# A nanobody against a DUF1659 domain-containing protein from Bacillaceae

Target sequence: MNRESLINKNLIVAIEEGLDEKGKPIVKRYTYSNIKDDATPADLSLAANAIADLYNGLPYQFRTVNTNILV

Starting nanobody, numbered sequentially along the chain: EVQLVESGGGLVQTGGSLRLSCTASGSIFGLNYLGWYRQVPGTQYELVAGIGALGRTSYEDSVKGRFTISRDNAKNTLYLQMNSLKPEDTGMYYCAGFNILSFSSSWGQGTQVTVSS

A model of the two together, with the target as the first chain:
């Protein structure tokens, strides 16, 4: 028995919300845990872009974090 | 719940133009973010252009200055005006929308765009 089983998927939307005093981006990360297990990469891209549009900033990066249990 | 139907694809020569349309079966207002995705067979879907509820637009770098996304809320329609088309733009184009309140997506069945040299 040597399989991984997905137990949690989080979508992380990183937004550039300004510049610091040295001109470097200030990046804020927002985590969303309402992700269905069967969401496709295209679904995740659409969701991430929709979420990013809510914020007053520039999309910086979209990531997923998967937590699996070894069974 | 909201069904999206694309139209306007076809065969066009390099340098030509096409206008894609995407009509919603219900009110497009429930979709807070709308976008056009494309796929060349064997590749991942890529966001070509997107438009938010307040009209903020975004574009993939390779299409900036050539493509224009717009929405007509009165007609429940999303548009993609594609100018100066290149063979690299060939692909299946999908209309997509996301409802923030229900945290759900809607996708059309796609319309083929083929750009010949």
């Amino acid at each position: 028995m040597n399989r991984e089983s997905l137990i949690n998927k989080n979508l992380i939307v990183a937004i550039e919300e300004g510049l610091d005093e040295k001109g470097k981006p200030i990046v804020k990360r927002y985590t969303y845990s309402n992700i269905k297990d069967d969401a496709t990469p295209a679904d995740l891209s659409l969701a991430a872009n929709a979420i990013a549009d809510l914020y007053n900033g520039l999309p910086y990066q979209f990531r997923t974090v998967n937590t699996n249990i070894l069974v | 719940e909201v069904q999206l139907v694309e139209s306007g694809g076809g065969l066009v020569q390099t340098g030509g133009s096409l206008r894609l349309s995407c009509t919603a079966s219900g009110s497009i207002f429930g979709l807070n973010y709308l976008g056009w995705y494309r796929q060349v067979p064997g590749t991942q879907y890529e966001l070509v252009a997107g438009i938010g509820a307040l009209g903020r637009t975004s574009y993939e770098d390779s299409v900036k200055g050539r493509f224009t996304i717009s929405r007509d809320n009165a007609k429940n329609t999303l548009y993609l005006q594609m100018n100066s088309l290149k063979p690299e733009d060939t692909g299946m184009y999908y209309c997509a929308g996301f409802n923030i309140l229900s945290f759900s997506s809607s996708w059309g069945q796609g319309t083929q765009v083929t750009v010949s040299s």

All structures and changes in binding described here are predictions, not measurements.

## CDR3, its neighbors and the target helix

The A96F/G97I/F103W mutant is predicted to engage the target far less strongly than the starting design. Before the change, binder Ala96 rests on target Leu46, which binder Gly97 just grazes, and binder Phe103 lies against target Tyr32, Ile35 and Ile51. The mutant has no reliable bound arrangement. All three mutations add bulk, and crowding near target Leu46 is one plausible cause.

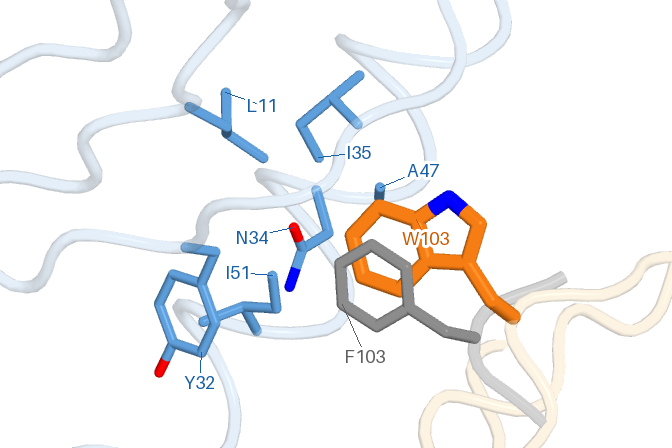
F103W is shown with the old side chain in gray, the new one in orange, and target residues including Tyr32, Asn34, Ile35 and Ile51 in blue. Here and below, any dashes link polar atoms that lie close in one sampled model; the description keeps to bonds found in a majority of the models.

With Y33N/G52R/I100W/F103M, predicted engagement falls sharply. In the starting design, CDR1 residue Tyr33 spans Leu46, Asn49, Ala50 and Asp53 of the target helix, while binder Ile100 covers target Ala50, Ile51 and Leu54. The mutant cannot be placed with confidence. Losing the tyrosine ring may matter, as may putting arginine where binder Gly52 skims target Asp53.

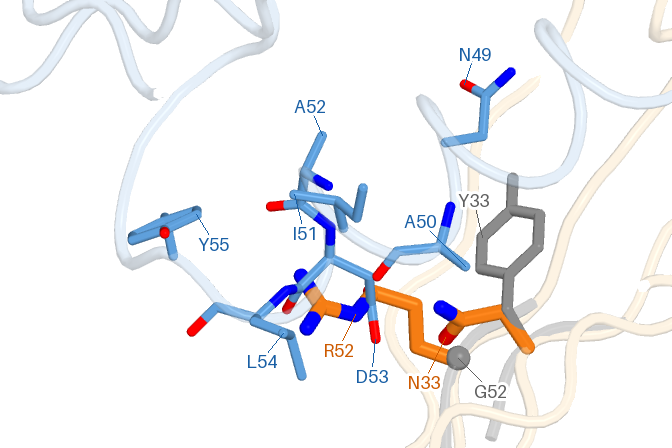
Y33N and G52R are overlaid on the earlier design's pose, beside target residues Asn49 through Tyr55.

Following Y33K/F98L/F103Y, the nanobody is expected to bind much more weakly. Three aromatic contacts change together, including that of binder Phe98 with target Leu46, Ala47 and Ala50. A flexible, charged lysine is probably a poor substitute for a flat ring on this largely nonpolar surface, but there is no dependable model of the complex to confirm it.

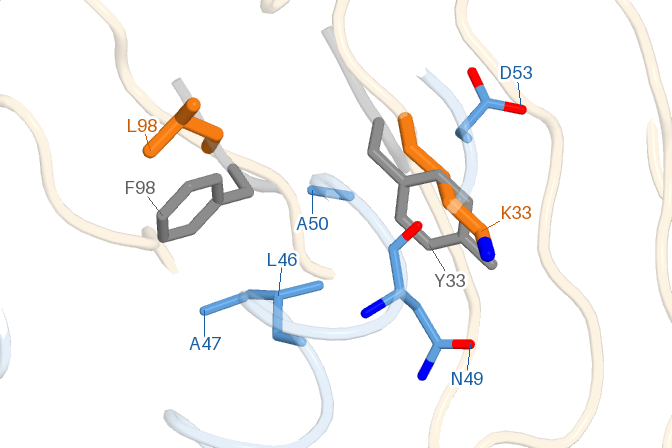
Y33K and F98L are superimposed on the earlier pose, with target Leu46, Ala47, Asn49, Ala50 and Asp53.

Applied to the starting design, F29S/A53G/T57L/L101P is predicted to be about neutral for binding, and it is not kept. Binder positions 29, 57 and 101 make no lasting contact before or after. Binder Gly53 gains a backbone hydrogen bond to target Asp53, while binder Ile100 slips off target Ile51, and these small changes may offset each other.

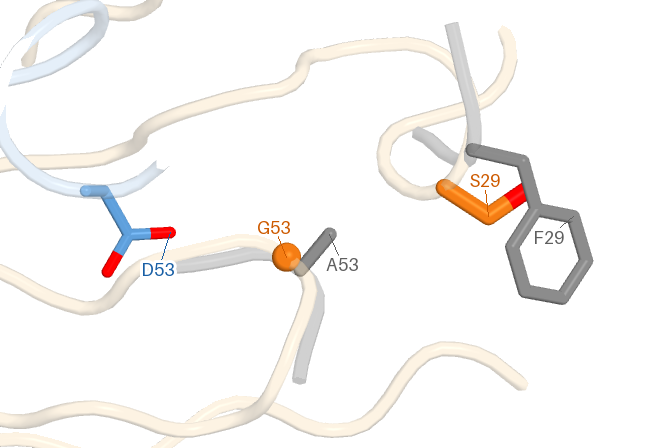
A53G and F29S are shown with target Asp53.

The computed effect of Y33L/R56Y/G97F/S105F is strongly unfavorable. Besides the Tyr33 ring, the binder gives up Arg56, which hydrogen bonds to the backbone of target Tyr55 and Gly57, and Ser105, which bonds to target Asp43. No trustworthy pose emerges, so lost contacts cannot be told apart from possible crowding by the new phenylalanines.

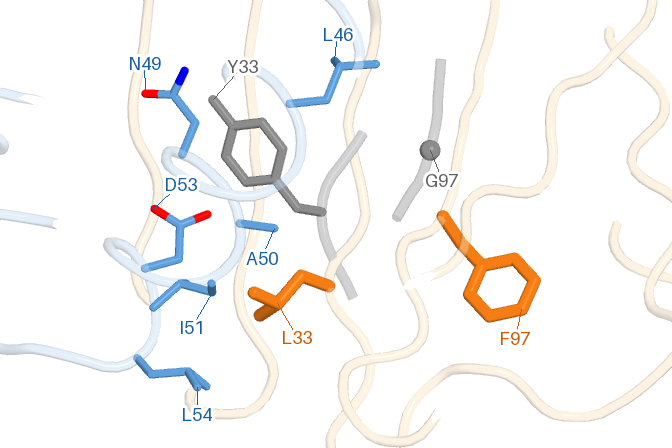
Y33L and G97F appear with target residues including Leu46, Asn49, Ala50 and Asp53.

The L31F/L101A/S105A mutant is modelled to engage the target about as strongly as the starting design, which is retained. Binder positions 31 and 101 stay out of steady contact. Binder Ala105 loses the serine's hydrogen bond and only brushes target Asp43 and Leu46, and binder Ile100 again leaves target Ile51. The serine's bond therefore seems dispensable.

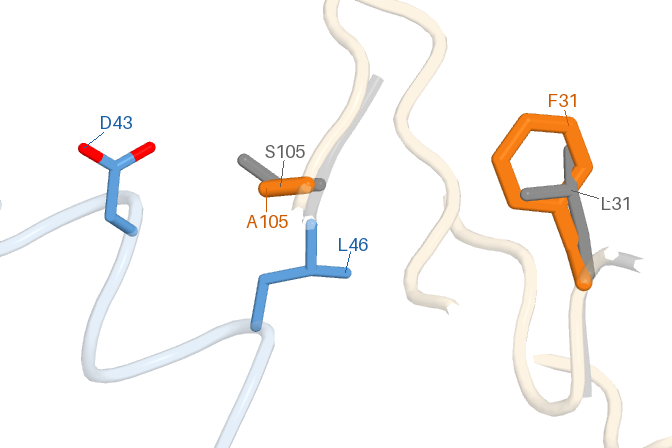
S105A and L31F are drawn with target Asp43 and Leu46.

For R56Y/F98S/I100L/F103D, computed engagement drops steeply, and the starting design stands. Binder Phe98 and Phe103 normally cover mostly nonpolar target residues, including Leu46 and Ile51 respectively. Serine would leave a gap, and aspartate would be costly to bury. That is a likely explanation, though the mutant gives no credible pose to inspect.

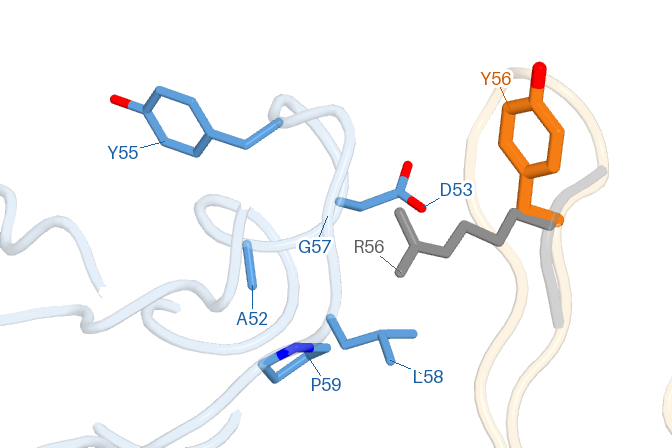
R56Y is laid onto the earlier design's pose near target Asp53, Tyr55, Gly57, Leu58 and Pro59.

## The end of the helix and its nonpolar face

Following L34M/L54R, the nanobody is predicted to bind more strongly, and this becomes the best design so far. Binder Leu54 in CDR2 has no stable contact, whereas Arg54 hydrogen bonds to target Asn56 and the backbone of target Asp53. Binder Arg56 also gains a bond to the backbone of target Asn56. Helix ends typically expose carbonyl oxygens, which suit a long, positively charged donor. Binder position 34 makes no steady contact either way, so arginine is the likelier contributor, although it is not tested alone.

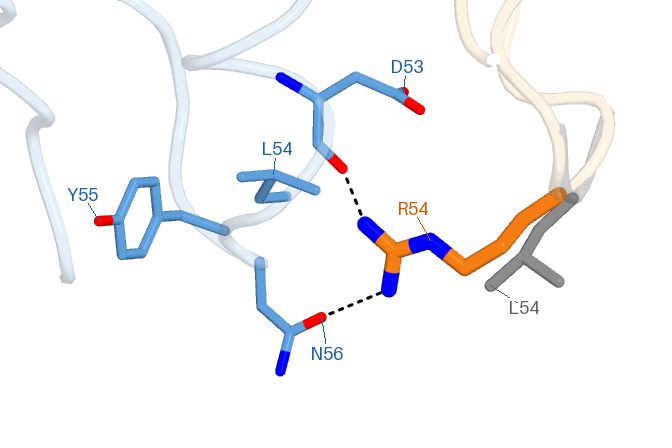
L54R is shown beside target Asp53, Leu54, Tyr55 and Asn56.

Applied to this new design, Y33F/F103I/S105D is predicted to be highly detrimental. The binder loses the Tyr33 hydroxyl and the Phe103 ring that lies on target Ile35 and Ile51. It also puts an acid where its Ser105 bonds to target Asp43, which could cause repulsion. With no reliable placement of the mutant, the cause remains open.

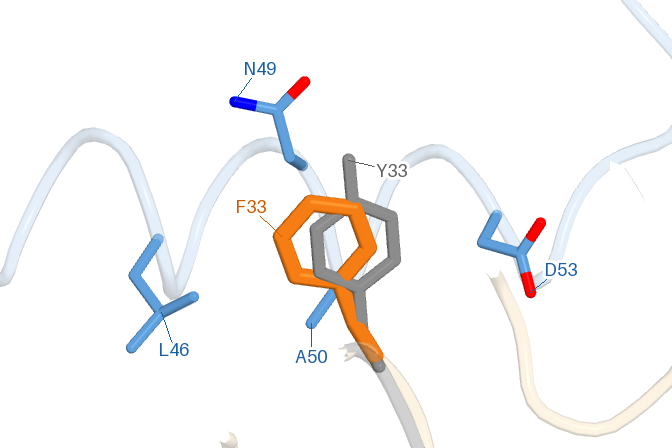
Y33F is overlaid on the earlier pose with target Leu46, Asn49, Ala50 and Asp53.

The modelled effect of R54Y/F98L is unfavorable for binding. Binder Leu98 still meets target Leu46, Ala47 and Ala50, but binder Tyr54 keeps neither of the arginine's bonds to target Asp53 and Asn56. Binder Arg56 also shifts its backbone partners. Lost bonding at the helix end is the visible explanation, although the smaller leucine may also pack less well.

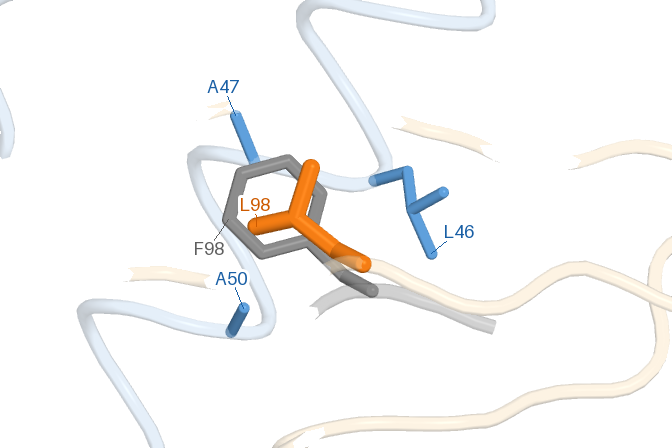
F98L is drawn against target Leu46, Ala47 and Ala50.

The R54A/R56V/I100W mutant is expected to engage the target less strongly than the best design so far. Removing both binder arginines removes their hydrogen bonds around the helix end, along with the salt bridge from binder Arg56 to target Asp53. Binder Trp100 reaches target Leu54 as well as Ala50 and Ile51, but apparently does not make up the loss.

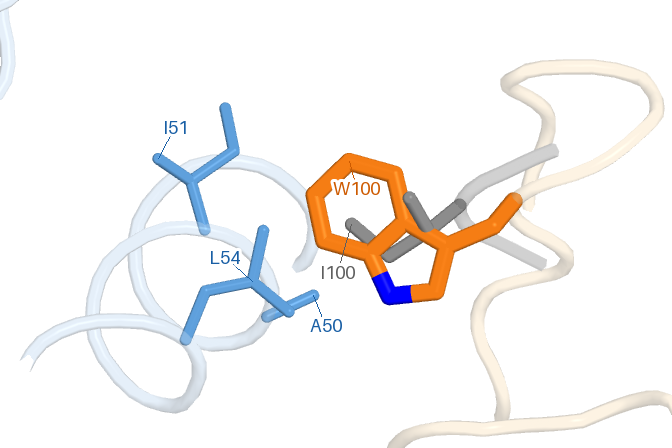
I100W appears with target Ala50, Ile51 and Leu54.

With G52A/S58D/I100L, predicted engagement intensifies, and all three mutations are carried forward. The added methyl of binder Ala52 settles against target Asp53, and binder Arg54 gains packing and a backbone hydrogen bond there. Binder Leu100 covers target Leu54 in addition to Ala50 and Ile51, while binder Asp58 only grazes target Asn49. A closer fit seems to outweigh some contacts lost by binder Tyr33 and Arg56, but no single mutation can take the credit.

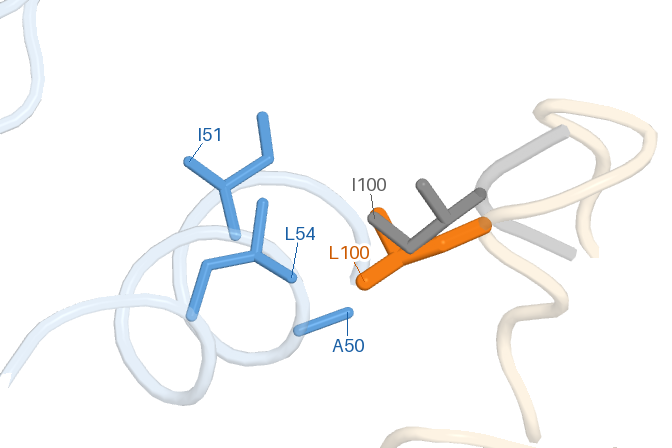
I100L is shown against target Ala50, Ile51 and Leu54.

Following A53K/R56Y, modelled binding is weaker than in the best design so far. Binder position 53 bonds to target Asp53 through its backbone, and lysine preserves this. Binder Tyr56 lies on target Leu58 and Pro59 but lacks the arginine's hydrogen bonds to target Asn49 and salt bridge with target Asp53. Binder Tyr45 also leaves target Ala42. Ring packing appears to be a poor exchange for those polar contacts.

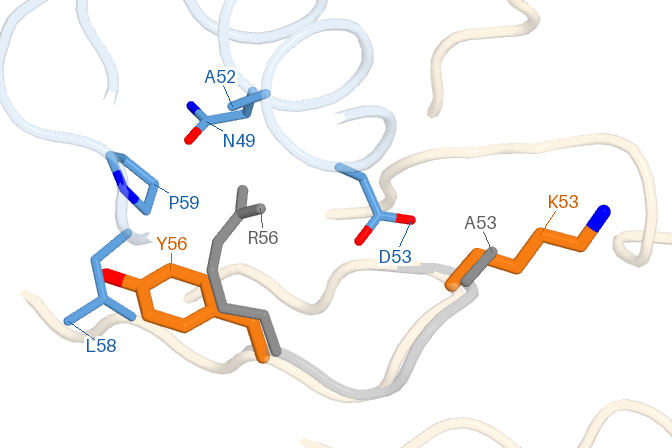
R56Y and A53K are drawn with target Asn49, Ala52, Asp53, Leu58 and Pro59.

## The patch around target Asn34 and the length of the helix

Applied to the best design so far, F29L/N99S/F103W/S105P is predicted to be beneficial, and all four mutations are kept. Binder Phe103 touches target Ile35 and Ile51, whereas Trp103 lies against target Tyr32 and Ile51 and hydrogen bonds to the backbone of target Asn34. Tryptophan's ring NH offers a donor that phenylalanine lacks, which may explain the gain.

Binder Pro105 gives up the bond to target Asp43, binder Asn32 gains contact with target Ala50, and binder positions 29 and 99 have no steady partner. F103W is also in the first mutant, which suggests that the trouble there comes from A96F or G97I, though the surrounding sequence differs.

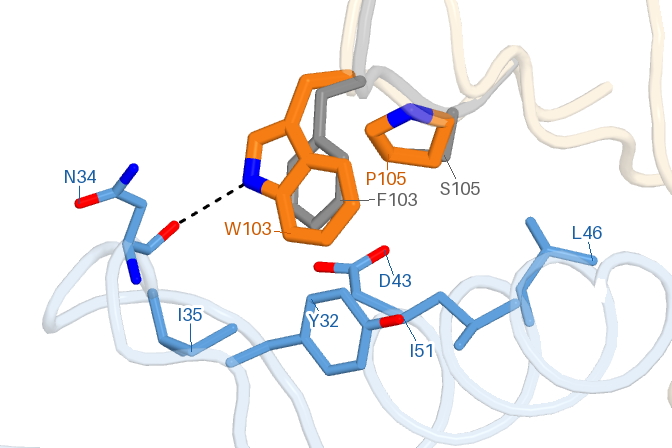
F103W and S105P appear with target Tyr32, Asn34, Ile35, Asp43, Leu46 and Ile51.

The predicted effect of L29S/A52G/A53G/L100I is unfavorable. Two earlier mutations are reversed: binder Gly52 scarcely reaches target Asp53, and binder Ile100 keeps target Ala50 and Leu54 but misses Ile51. Binder Gly53 retains its backbone bond. Serine at binder position 29 and glycine at 53 both occur in an earlier neutral mutant, so the reversions are the likelier cause.

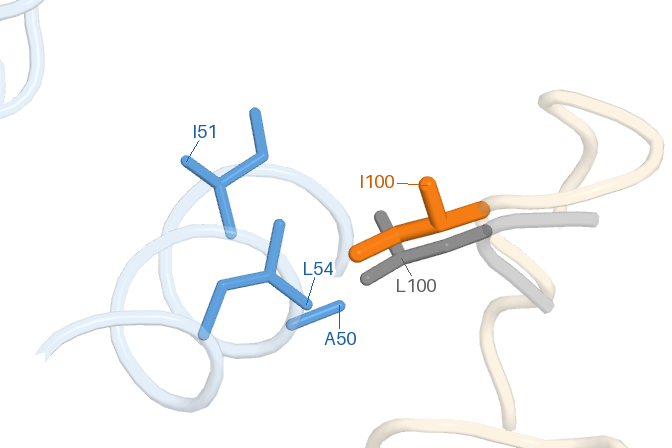
L100I is drawn beside target Ala50, Ile51 and Leu54.

The R54N/A96P mutant is computed to engage the target far less strongly than the best design so far. The shorter binder Asn54 still bonds to target Asp53 but no longer to target Tyr55 or Asn56, and binder Ala53 loses its backbone bond. Binder Pro96 stays on target Leu46, while binder Trp107 loses that contact. Proline may distort the base of CDR3, compounding the shorter reach in CDR2.

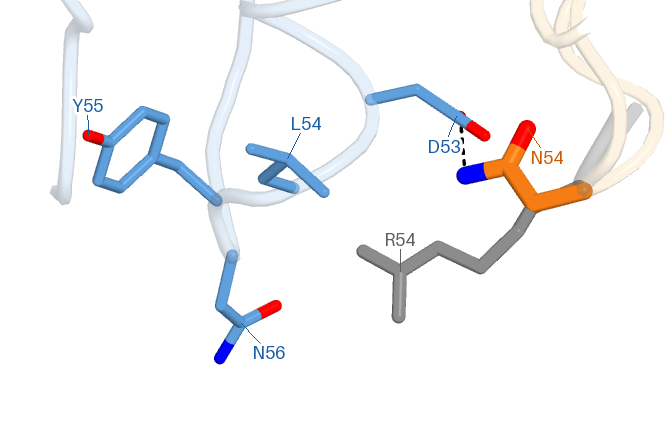
R54N is shown with target Asp53, Leu54, Tyr55 and Asn56.

With R54K/A96L/L100F, predicted engagement wanes greatly. Binder Lys54 keeps the charge and the contacts with target Asp53, but not the bonds to target Tyr55 and Asn56. Binder Leu96 and Phe100 retain their partners, yet binder Trp103 loses target Tyr32 and Asn34. The larger side chains may displace CDR3, and a few contacts gained elsewhere do not appear to compensate.

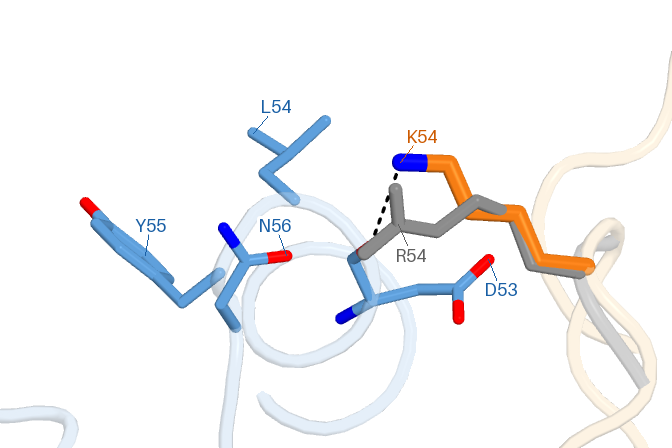
R54K appears beside target Asp53, Leu54, Tyr55 and Asn56.

## The whole interface

The best design overall carries F29L/L34M/G52A/L54R/S58D/N99S/I100L/F103W/S105P. It is predicted to bind far more strongly than the starting nanobody, and its interface is modelled with confidence.

Final sequence: EVQLVESGGGLVQTGGSLRLSCTASGSILGLNYMGWYRQVPGTQYELVAGIAARGRTDYEDSVKGRFTISRDNAKNTLYLQMNSLKPEDTGMYYCAGFSLLSWSPSWGQGTQVTVSS

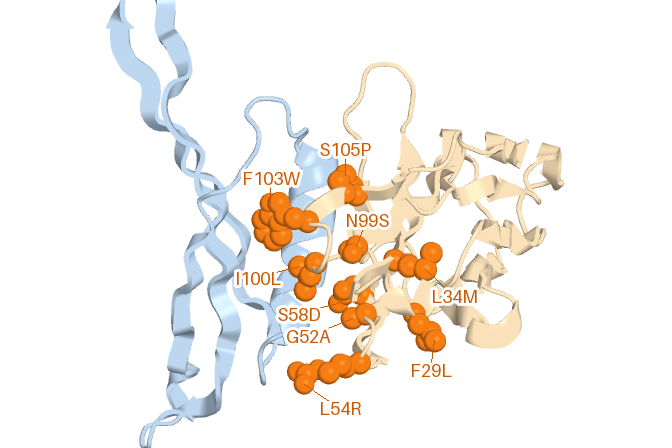
The final complex is shown with the target in pale blue, the binder in pale orange, and side chains that differ from the start as orange spheres.

The predictions favor a binder that covers the nonpolar face of the target helix, from Leu46 to Leu54, with aromatic Tyr33 and Phe98, a small Ala96 and an aliphatic Leu100. Beside them, binder Trp103 supplies both a broad ring and a donor for the backbone of target Asn34. Framework residues Tyr37, Tyr45 and Trp107 contact the helix from target Ala42 to Leu46, though no mutant tests them.

At the helix end, the predictions favor a compact alanine at binder position 52 and arginines at 54 and 56. Binder Arg54 links target Asp53, Tyr55 and Asn56, a reach that no other residue tried there matches. Binder positions 29, 31, 57 and 101 appear tolerant, and position 105 accepts alanine or proline.

The changes to avoid in the binder are replacing Tyr33, Phe98 or either CDR2 arginine, enlarging positions 96 or 97, putting proline at 96, and placing an acid at 103 or 105. Each warning comes from mutants with several changes, so the cost of any one mutation remains an inference.